The target is an Impact N-terminal domain-containing protein from Emiliania huxleyi.

Target sequence: DAGSIEHGSELHDSGSTFQAHLCGIASADAALAALSAVHRDSRVRHAACVPWAYRVVEGGSGVVKRGCDDGGEAGAASRLAELLETAGAANVLVAVSRRVDGPMLGGRRFNHFLNCARELLEQCGY

Starting binder sequence: SEEVKENIELALTLMDSLLKKIENSKDISEEKRKKIYEMVKKQKKSAEKIKKLLKAKKGSESYFRKAFRKYLSFMIKVHAKLQKQ

Predicted starting complex, target first:
Amino acid sequence: DAGSIEHGSELHDSGSTFQAHLCGIASADAALAALSAVHRDSRVRHAACVPWAYRVVEGGSGVVKRGCDDGGEAGAASRLAELLETAGAANVLVAVSRRVDGPMLGGRRFNHFLNCARELLEQCGY
Amino acid sequence: SEEVKENIELALTLMDSLLKKIENSKDISEEKRKKIYEMVKKQKKSAEKIKKLLKAKKGSESYFRKAFRKYLSFMIKVHAKLQKQ
């Protein structure tokens, strides 16, 4: 079962808009519902890239399950997954959309992905 | 890598969840339900083959990442067909 989508502040750089989206999820099974909801959301559905990661500590077993995908932004998935691991964030999926794919930003784009995600995680209590 | 292994395991888990959702769907015709069910079963068989290749270390990280992205894209499309927004 997936919680409603929380949306972070928009970050604008060189014609691109970065924005984090977050769903609480109780199990890995809920990740698909969360991803489906995120990808259908009007803020996300037309984004050029949507990297995401999730981390779940399942009740009863205590087993940690995780997954991530670059969503069209090479190298972003592992960075988002590491953010969740380092923060100890549990039972959450975070995605960061990049709208209007502008000129290449180099390594600066990863700062935007991570800052957007970190900010929203903190706002939501993770 | 462990990330790739975790992603392939997730894909298989989600495909099983989708098969259950399709079986219990009340909002689509029996004909459409059967067609979608067979599509997901076919994808699951494909993912099981990918898991075997991964276990045998026959393939690159890039190959397995691309496979996962395809399965995820497919599953999102199927999930959307089962939902009304």

All structures and outcomes described here come from a structural model and are plausible predictions that no measurement has confirmed.

The first candidate is L10A+I76E. Leu10, in the binder's first helix, rests against target Tyr54, while Ile76, in its third helix, contacts target Ser36 and His39. Predicted binding is weaker, and the starting design remains the baseline. The model cannot place this candidate reliably. Shortening one hydrophobic side chain and replacing another with a charged one probably weakens the hold of both helices.

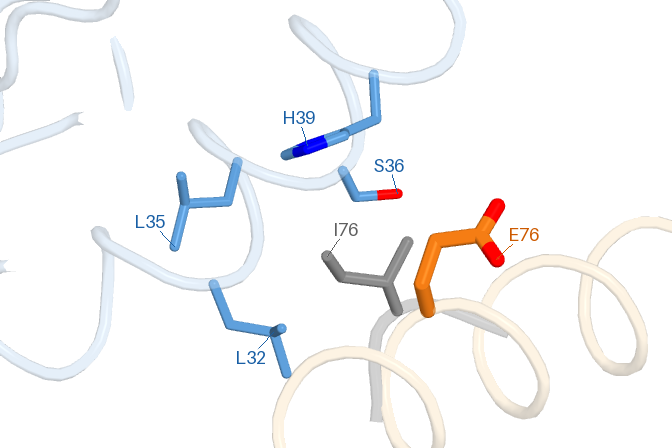
I76E overlaid on the baseline pose near target Leu32, Leu35, Ser36 and His39, with the old side chain gray, the new one orange and target residues blue. Each close-up shows one of several predicted models, with close polar atoms joined by dashes; the discussion ignores those that don't recur across predictions.

E6D+T13I alters the first helix, where binder Glu6 forms a salt bridge with target Arg66 and binder Thr13 only grazes target Asp29. The calculation strongly favors this candidate, which becomes the baseline. Asp6 keeps the salt bridge with a shorter side chain, and Ile13 lies against the target's Ala28, Asp29 and Lys65. Replacing a hydroxyl with more hydrocarbon plausibly fills a gap between a target helix and strand, although the two mutations are not tested apart.

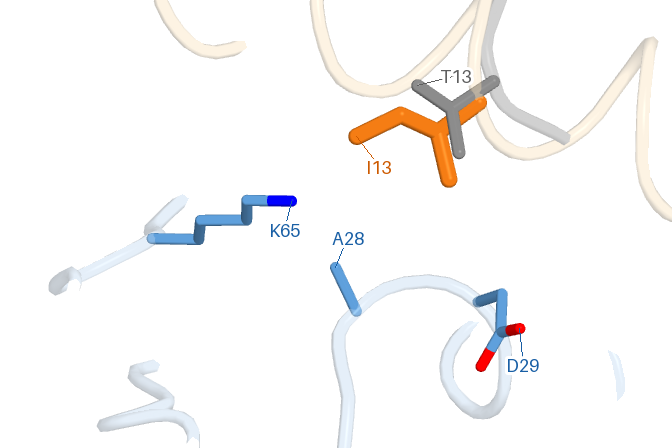
T13I beside target Ala28, Asp29 and Lys65.

In E3Q+S62A, the binder positions are Glu3, which leans on target Cys68 from the start of the first helix, and Ser62, a third-helix residue with no consistent partner. Predicted binding is essentially unchanged, and the baseline is kept. Gln3 makes the same contact and Ala62 stays clear of the target, suggesting that the charge at position 3 matters little here.

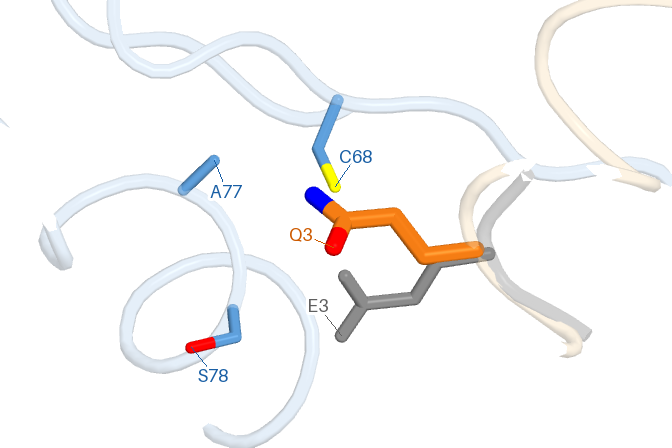
E3Q near target Cys68, Ala77 and Ser78.

R69Q+L72F changes two third-helix residues: Arg69, which forms a salt bridge with target Asp69, and Leu72, which sits against target Leu35 and Trp52. The pair is strongly disfavored by the calculation and is dropped. No dependable pose emerges. Glutamine cannot supply the positive charge of the salt bridge, and a phenyl ring may be too large for the space beside the tryptophan.

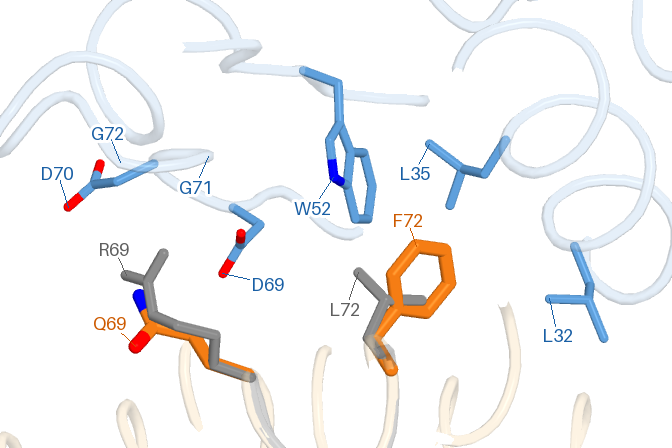
R69Q+L72F overlaid on the baseline pose near target Leu35, Trp52 and Asp69.

Next comes L10M+L14R+Q83E. Binder Leu10 contacts target Tyr54, Leu14 lies one turn further along against target Asp29 and Leu32, and Gln83, late in the third helix, brushes target Arg40. Predicted binding is much weaker, so the baseline stands. The binder's placement becomes uncertain. Although the new charges could in principle pair with target Asp29 and Arg40, putting arginine into the hydrophobic contact with target Leu32 may cost more than such pairing returns.

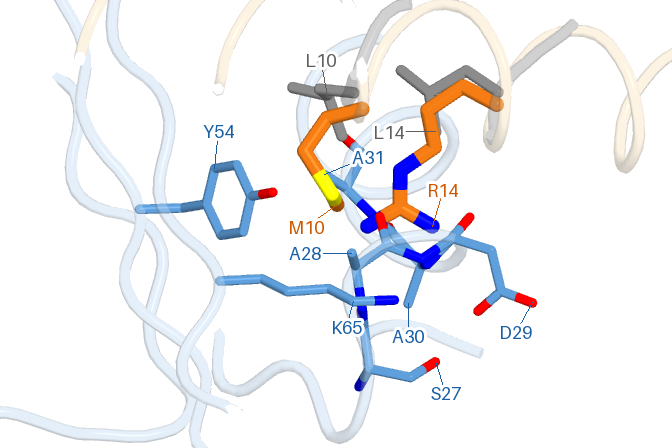
L10M+L14R overlaid on the baseline pose near target Ala28, Asp29 and Tyr54.

N7S+F68M acts on both helices. Binder Asn7 hydrogen-bonds to the backbone of Cys68 in a target strand, and binder Phe68 lies against target Trp52 and Asp69. Predicted binding is sharply reduced, and neither mutation is kept. With no trustworthy pose to inspect, the likely explanations are that serine is too short to reach the backbone and that flexible methionine replaces a flat aromatic surface poorly.

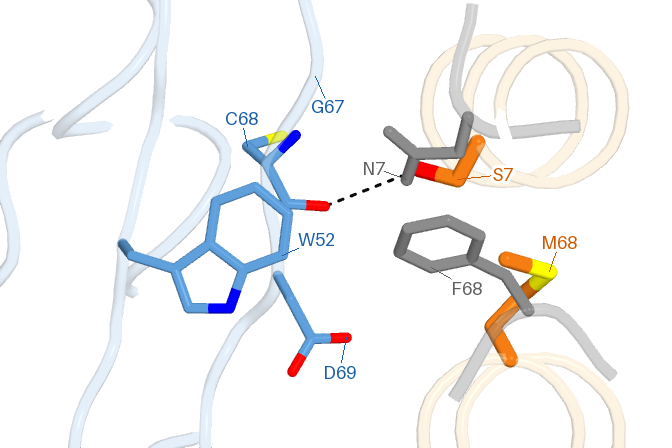
N7S+F68M with target Trp52, Cys68 and Asp69.

E3L+L72I revisits binder Glu3, beside target Cys68, and binder Leu72, against target Leu35 and Trp52. The calculation favors the pair, and it becomes the baseline. Leu3 touches both Cys68 and Ser78 of the target, whereas Ile72 makes only a slight contact with target Leu35. The wider nonpolar contact at position 3 may account for the gain; the contacts show no obvious benefit at position 72.

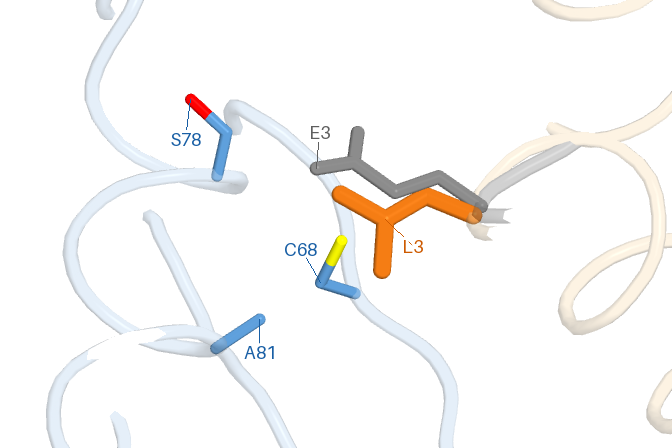
E3L among target Cys68, Ser78 and Ala81.

R69G+A80F replaces binder Arg69, the salt-bridge partner of target Asp69, and binder Ala80, a third-helix residue just within reach of target Arg40. Predicted binding is reduced, and the baseline is retained. Gly69 hardly meets the aspartate, while Phe80 settles against target Arg40. Binder Leu10 also gains contact with target Trp52, and binder Ile76 with target His39. These additions apparently fail to offset the lost salt bridge and glycine's tendency to destabilize a helix.

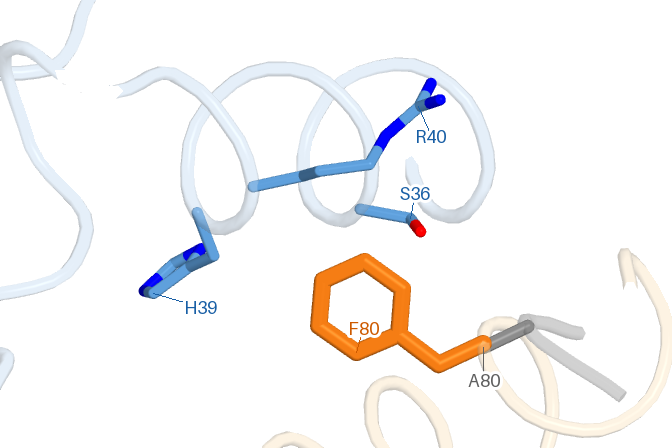
A80F near target Ser36, His39 and Arg40.

The following candidate is E2N+M75L+A80D. Binder Glu2 skims target Arg66, Met75 in the third helix contacts target Leu32, and Ala80 lies at the fringe of target Arg40. Predicted binding is greatly improved, and all three mutations enter the baseline. Asn2 remains peripheral, Leu75 preserves the contact with target Leu32, and Asp80 forms a hydrogen bond to target Ser36. That bond is the most visible gain, though the less flexible leucine may also contribute.

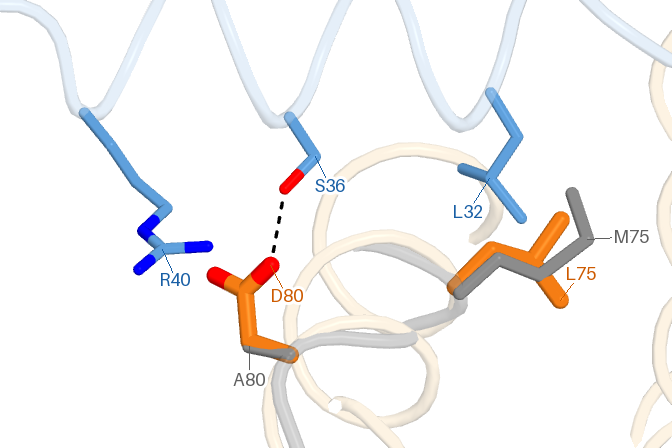
M75L+A80D beside target Leu32, Ser36 and Arg40.

N2Q+N7D+R69K+Q85M involves the binder's peripheral Asn2 near target Arg66, Asn7 bonded to the backbone of target Cys68, Arg69 paired with target Asp69, and terminal Gln85, which has no regular partner. The calculation strongly disfavors the set, and it is discarded. The model finds no reliable arrangement, despite the conservative look of these mutations. Aspartate lacks asparagine's hydrogen-bond donor, and lysine keeps arginine's charge without its reach or geometry; either difference could matter.

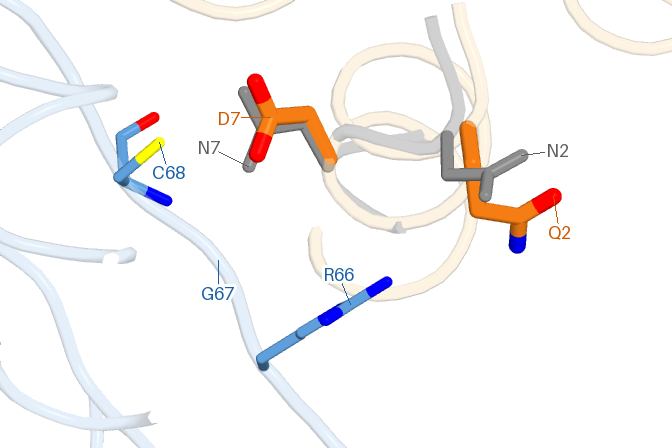
N2Q+N7D overlaid on the baseline pose along target Arg66, Gly67 and Cys68.

L3A+L10Y+I13L+R69N falls mostly on the first helix. In the current baseline, binder Leu3 contacts target Cys68, Ser78 and Ala81; Leu10 contacts target Ala28 and Tyr54; and Ile13 contacts target Ala28, Asp29 and Lys65. Binder Arg69 supplies its salt bridge. Predicted binding is far weaker, and the baseline holds. The pose is unresolved, but tyrosine may crowd position 10 while asparagine gives up the charge at position 69.

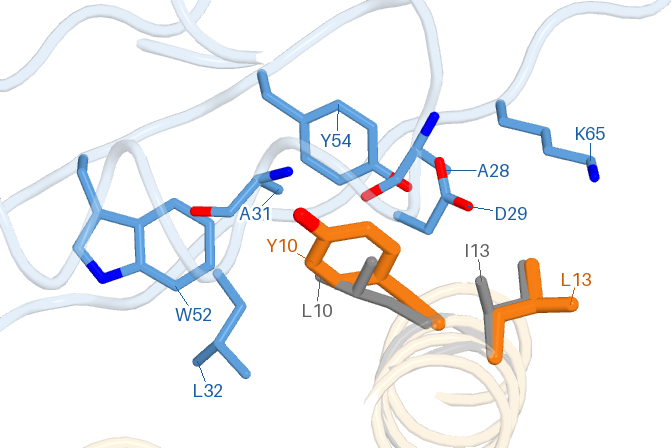
L10Y+I13L overlaid on the baseline pose near target Ala28, Asp29, Tyr54 and Lys65.

L3S+L10M+S17T+R69N again replaces binder Leu3, Leu10 and Arg69, with their contacts around target Cys68, Tyr54 and Asp69 respectively. It also changes binder Ser17, which lightly touches target Asp29. Here too predicted binding is greatly reduced, and nothing is carried forward. The complex cannot be modelled with confidence. Methionine preserves hydrophobicity at position 10, but its different shape and the missing salt bridge are both possible causes.

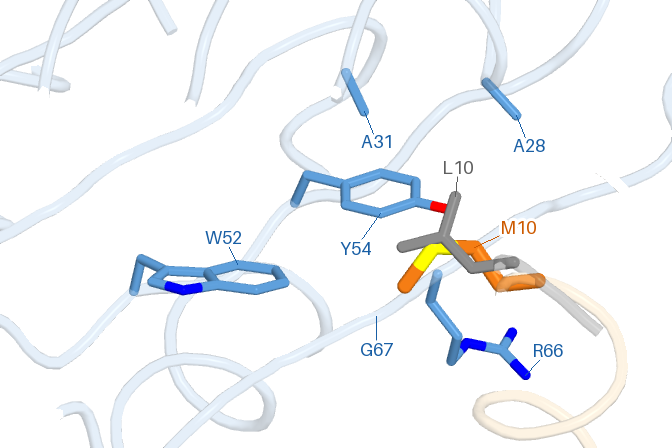
L10M near target Ala28, Trp52 and Tyr54.

L3F+D6M+L10Y+Q85H changes binder Leu3 beside target Cys68, Asp6 in its salt bridge with target Arg66, Leu10 against target Ala28 and Tyr54, and the free terminal Gln85. This candidate is heavily disfavored by the calculation and is set aside. Its position on the target is unclear. Binder Arg69 is intact this time, so the trouble probably lies in the first helix, which loses an ion pair and must accommodate two aromatic rings.

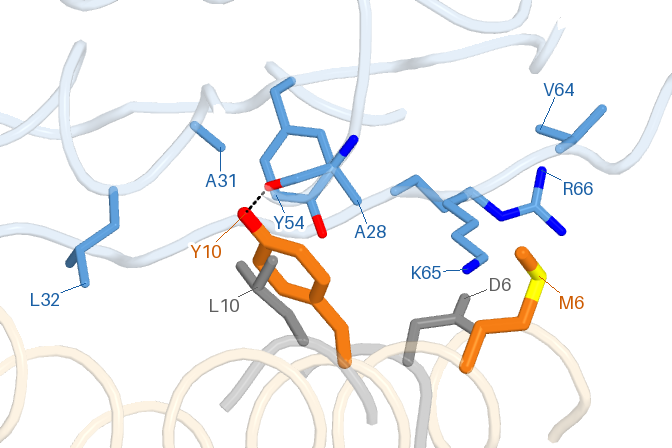
D6M+L10Y with target Ala28, Tyr54 and Arg66.

In L14Y+L18R+Q83M+Q85R, binder Leu14 and Leu18 both cover target Leu32, with Leu14 also touching target Asp29. Binder Gln83 and Gln85 have no persistent contacts in this baseline. Predicted binding is much weaker, leaving the baseline in place. No convincing pose is found. A bulky phenol and a charged side chain are probably poor substitutes for the leucines that shield this hydrophobic spot on the target helix.

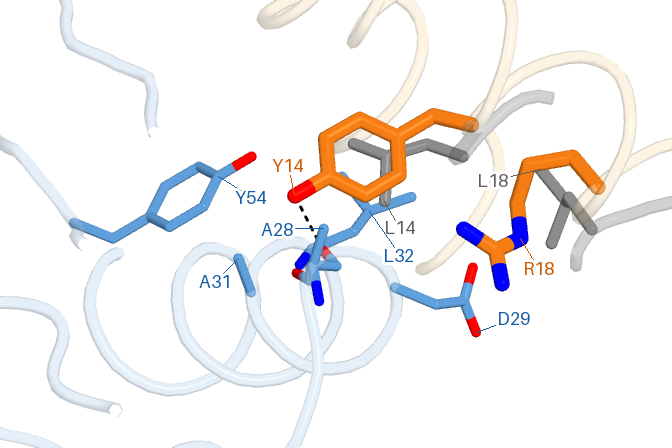
L14Y+L18R around target Ala28, Asp29 and Leu32.

L10K+R69V+L75I+D80E reaches across the interface: binder Leu10 contacts target Ala28 and Tyr54, Arg69 pairs with target Asp69, Leu75 meets target Leu32, and Asp80 hydrogen-bonds to target Ser36. The calculation strongly disfavors the combination, which is not adopted. The model again leaves the placement in doubt. Lysine brings a charge into a hydrophobic contact and valine removes one from a salt bridge, so the subtler mutations at positions 75 and 80 cannot be judged.

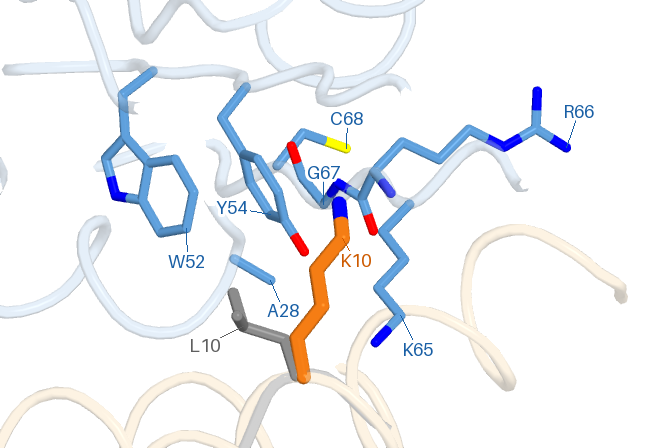
L10K overlaid on the baseline pose near target Ala28, Trp52 and Tyr54.

D6G+I72V shortens binder Asp6, the partner of target Arg66, and binder Ile72, which has only a glancing contact with target Leu35. Predicted binding drops steeply, and the baseline is unchanged. Gly6 scarcely reaches the arginine, while Val72 keeps its slight contact. Binder Leu10 and Ile13 both lose target Ala28, although binder His79 gains a hydrogen bond to target Ser36. The acidic side chain may therefore help seat the first helix, and glycine may loosen that helix further.

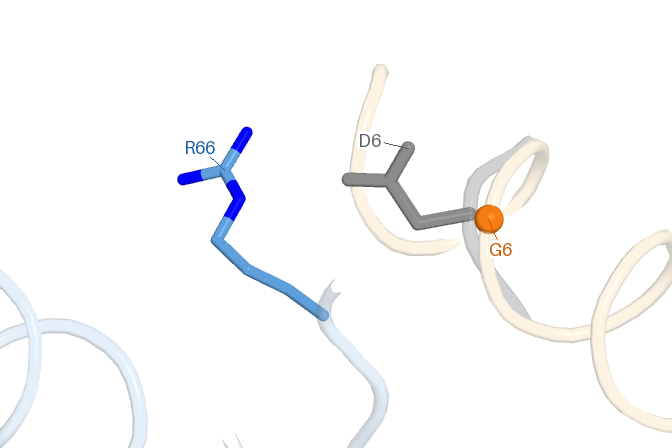
D6G opposite target Arg66.

D6A+L14F pairs another replacement of binder Asp6, salt-bridged to target Arg66, with one of binder Leu14, against target Asp29 and Leu32. Predicted binding is considerably weaker, and both mutations are dropped. Ala6 touches the arginine without an ion pair, and Phe14 contacts target Ala31, Leu32 and Leu35. Binder Leu10, Ile13 and Ile76 lose target Ala28, Lys65 and Ser36 respectively, while binder His79 bonds to target Ser36 and binder Asp80 meets target Arg40. Since alanine suits helices, the missing charge is a plausible cause shared with the glycine candidate, though the phenyl ring may also displace its neighbors.

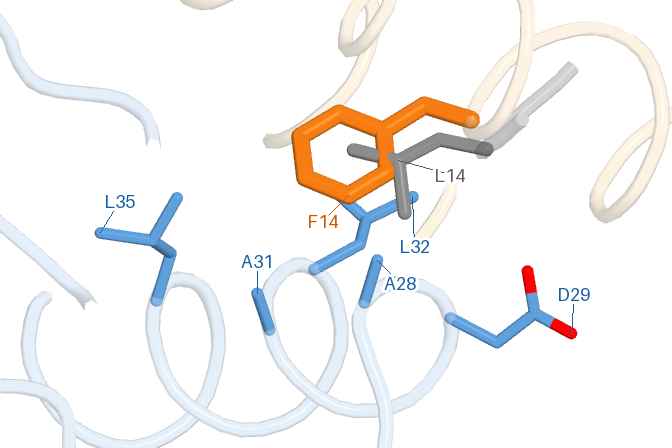
L14F among target Asp29, Ala31, Leu32 and Leu35.

L3E+Y71Q+H79Y+Q85L changes binder Leu3, against target Cys68, Ser78 and Ala81, and binder His79, against target Leu32 and Ala33. Binder Tyr71 and Gln85 make no lasting target contact. Predicted binding is stronger, and this candidate becomes the baseline. The restored Glu3 keeps target Cys68 and hydrogen-bonds to target Ser78. Tyr79 spans target Leu32, Ala33 and Ser36, binder Ile72 now contacts target Trp52, and Gln71 and Leu85 remain away from the interface. The new bond and broader ring are plausible contributors, and leucine at position 3 is evidently dispensable.

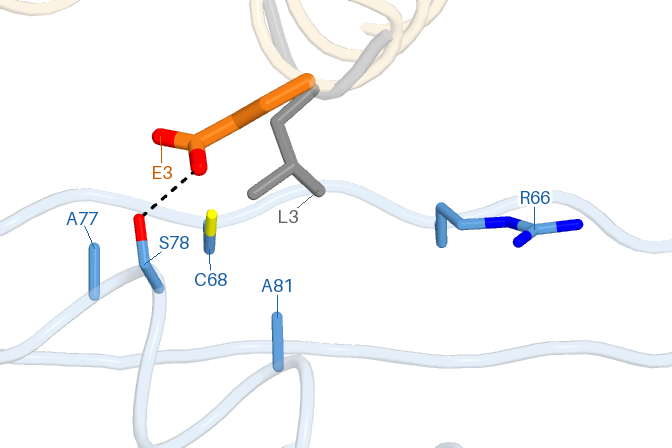
L3E near target Cys68, Ser78 and Ala81.

I13Y+L14G+F68Y+D80A replaces binder Ile13 against target Ala28, Asp29 and Lys65, Leu14 against target Asp29 and Leu32, Phe68 against target Trp52 and Asp69, and Asp80, bonded to target Ser36. The calculation strongly disfavors this candidate, and the baseline is kept. No well-defined pose results. Glycine strips away a hydrophobic contact, alanine cannot form the side-chain hydrogen bond, and the tyrosines may fit poorly, but their separate effects are unknown.

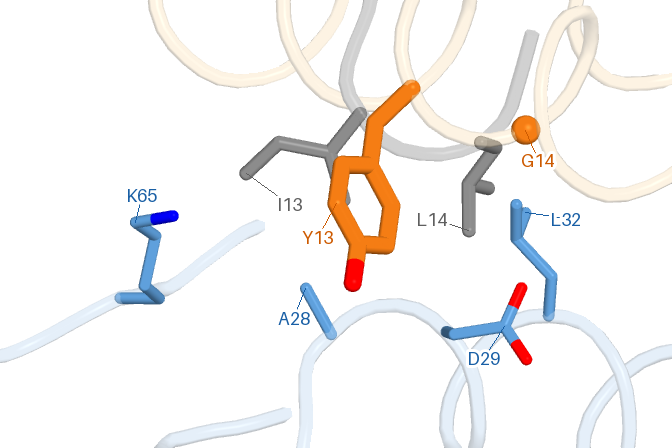
I13Y+L14G overlaid on the baseline pose near target Ala28, Asp29, Leu32 and Lys65.

The best design overall is thus the baseline established by L3E+Y71Q+H79Y+Q85L. It differs from the start by E2N+E6D+T13I+Y71Q+L72I+M75L+H79Y+A80D+Q85L. Its interface is modelled with confidence, and its predicted binding is much stronger than that of the starting design.

Final binder sequence: SNEVKDNIELALILMDSLLKKIENSKDISEEKRKKIYEMVKKQKKSAEKIKKLLKAKKGSESYFRKAFRKQISFLIKVYDKLQKL

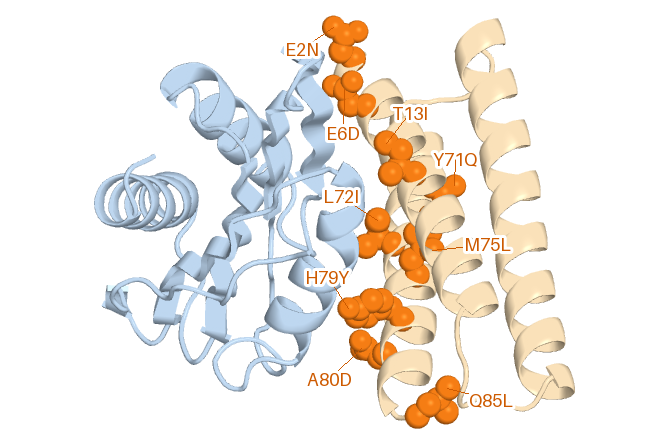
The final complex, with the target pale blue, the binder pale orange and the side chains that differ from the start shown as orange spheres.

For this target, the predictions favor two helices that share a hydrophobic patch and are held by polar contacts around it. Binder Leu14, Leu18, Leu75 and Tyr79 cover target Leu32, while Leu10, Phe68 and Ile72 meet target Trp52, with Leu10 also reaching target Ala28 and Tyr54. Binder Ile13 fills the space by target Ala28, Asp29 and Lys65, and Ile76 lies against target Leu35 and Ser36. Medium-sized aliphatic side chains suit most of these binder positions, with aromatic rings at 68 and 79.

Around that patch, the predictions favor an acidic residue at binder position 6 for target Arg66, arginine at 69 for target Asp69, asparagine at 7 for the backbone of target Cys68, and aspartate at 80 for target Ser36. Position 3 is more tolerant, accepting glutamate, glutamine or leucine. The changes to avoid are those that remove either salt bridge or the backbone hydrogen bond, and those that put charged, very small or aromatic side chains in place of binder Leu10 or Leu14. Because every candidate combines mutations, these preferences rest on recurring patterns and modelled contacts, and none is established for a single residue alone.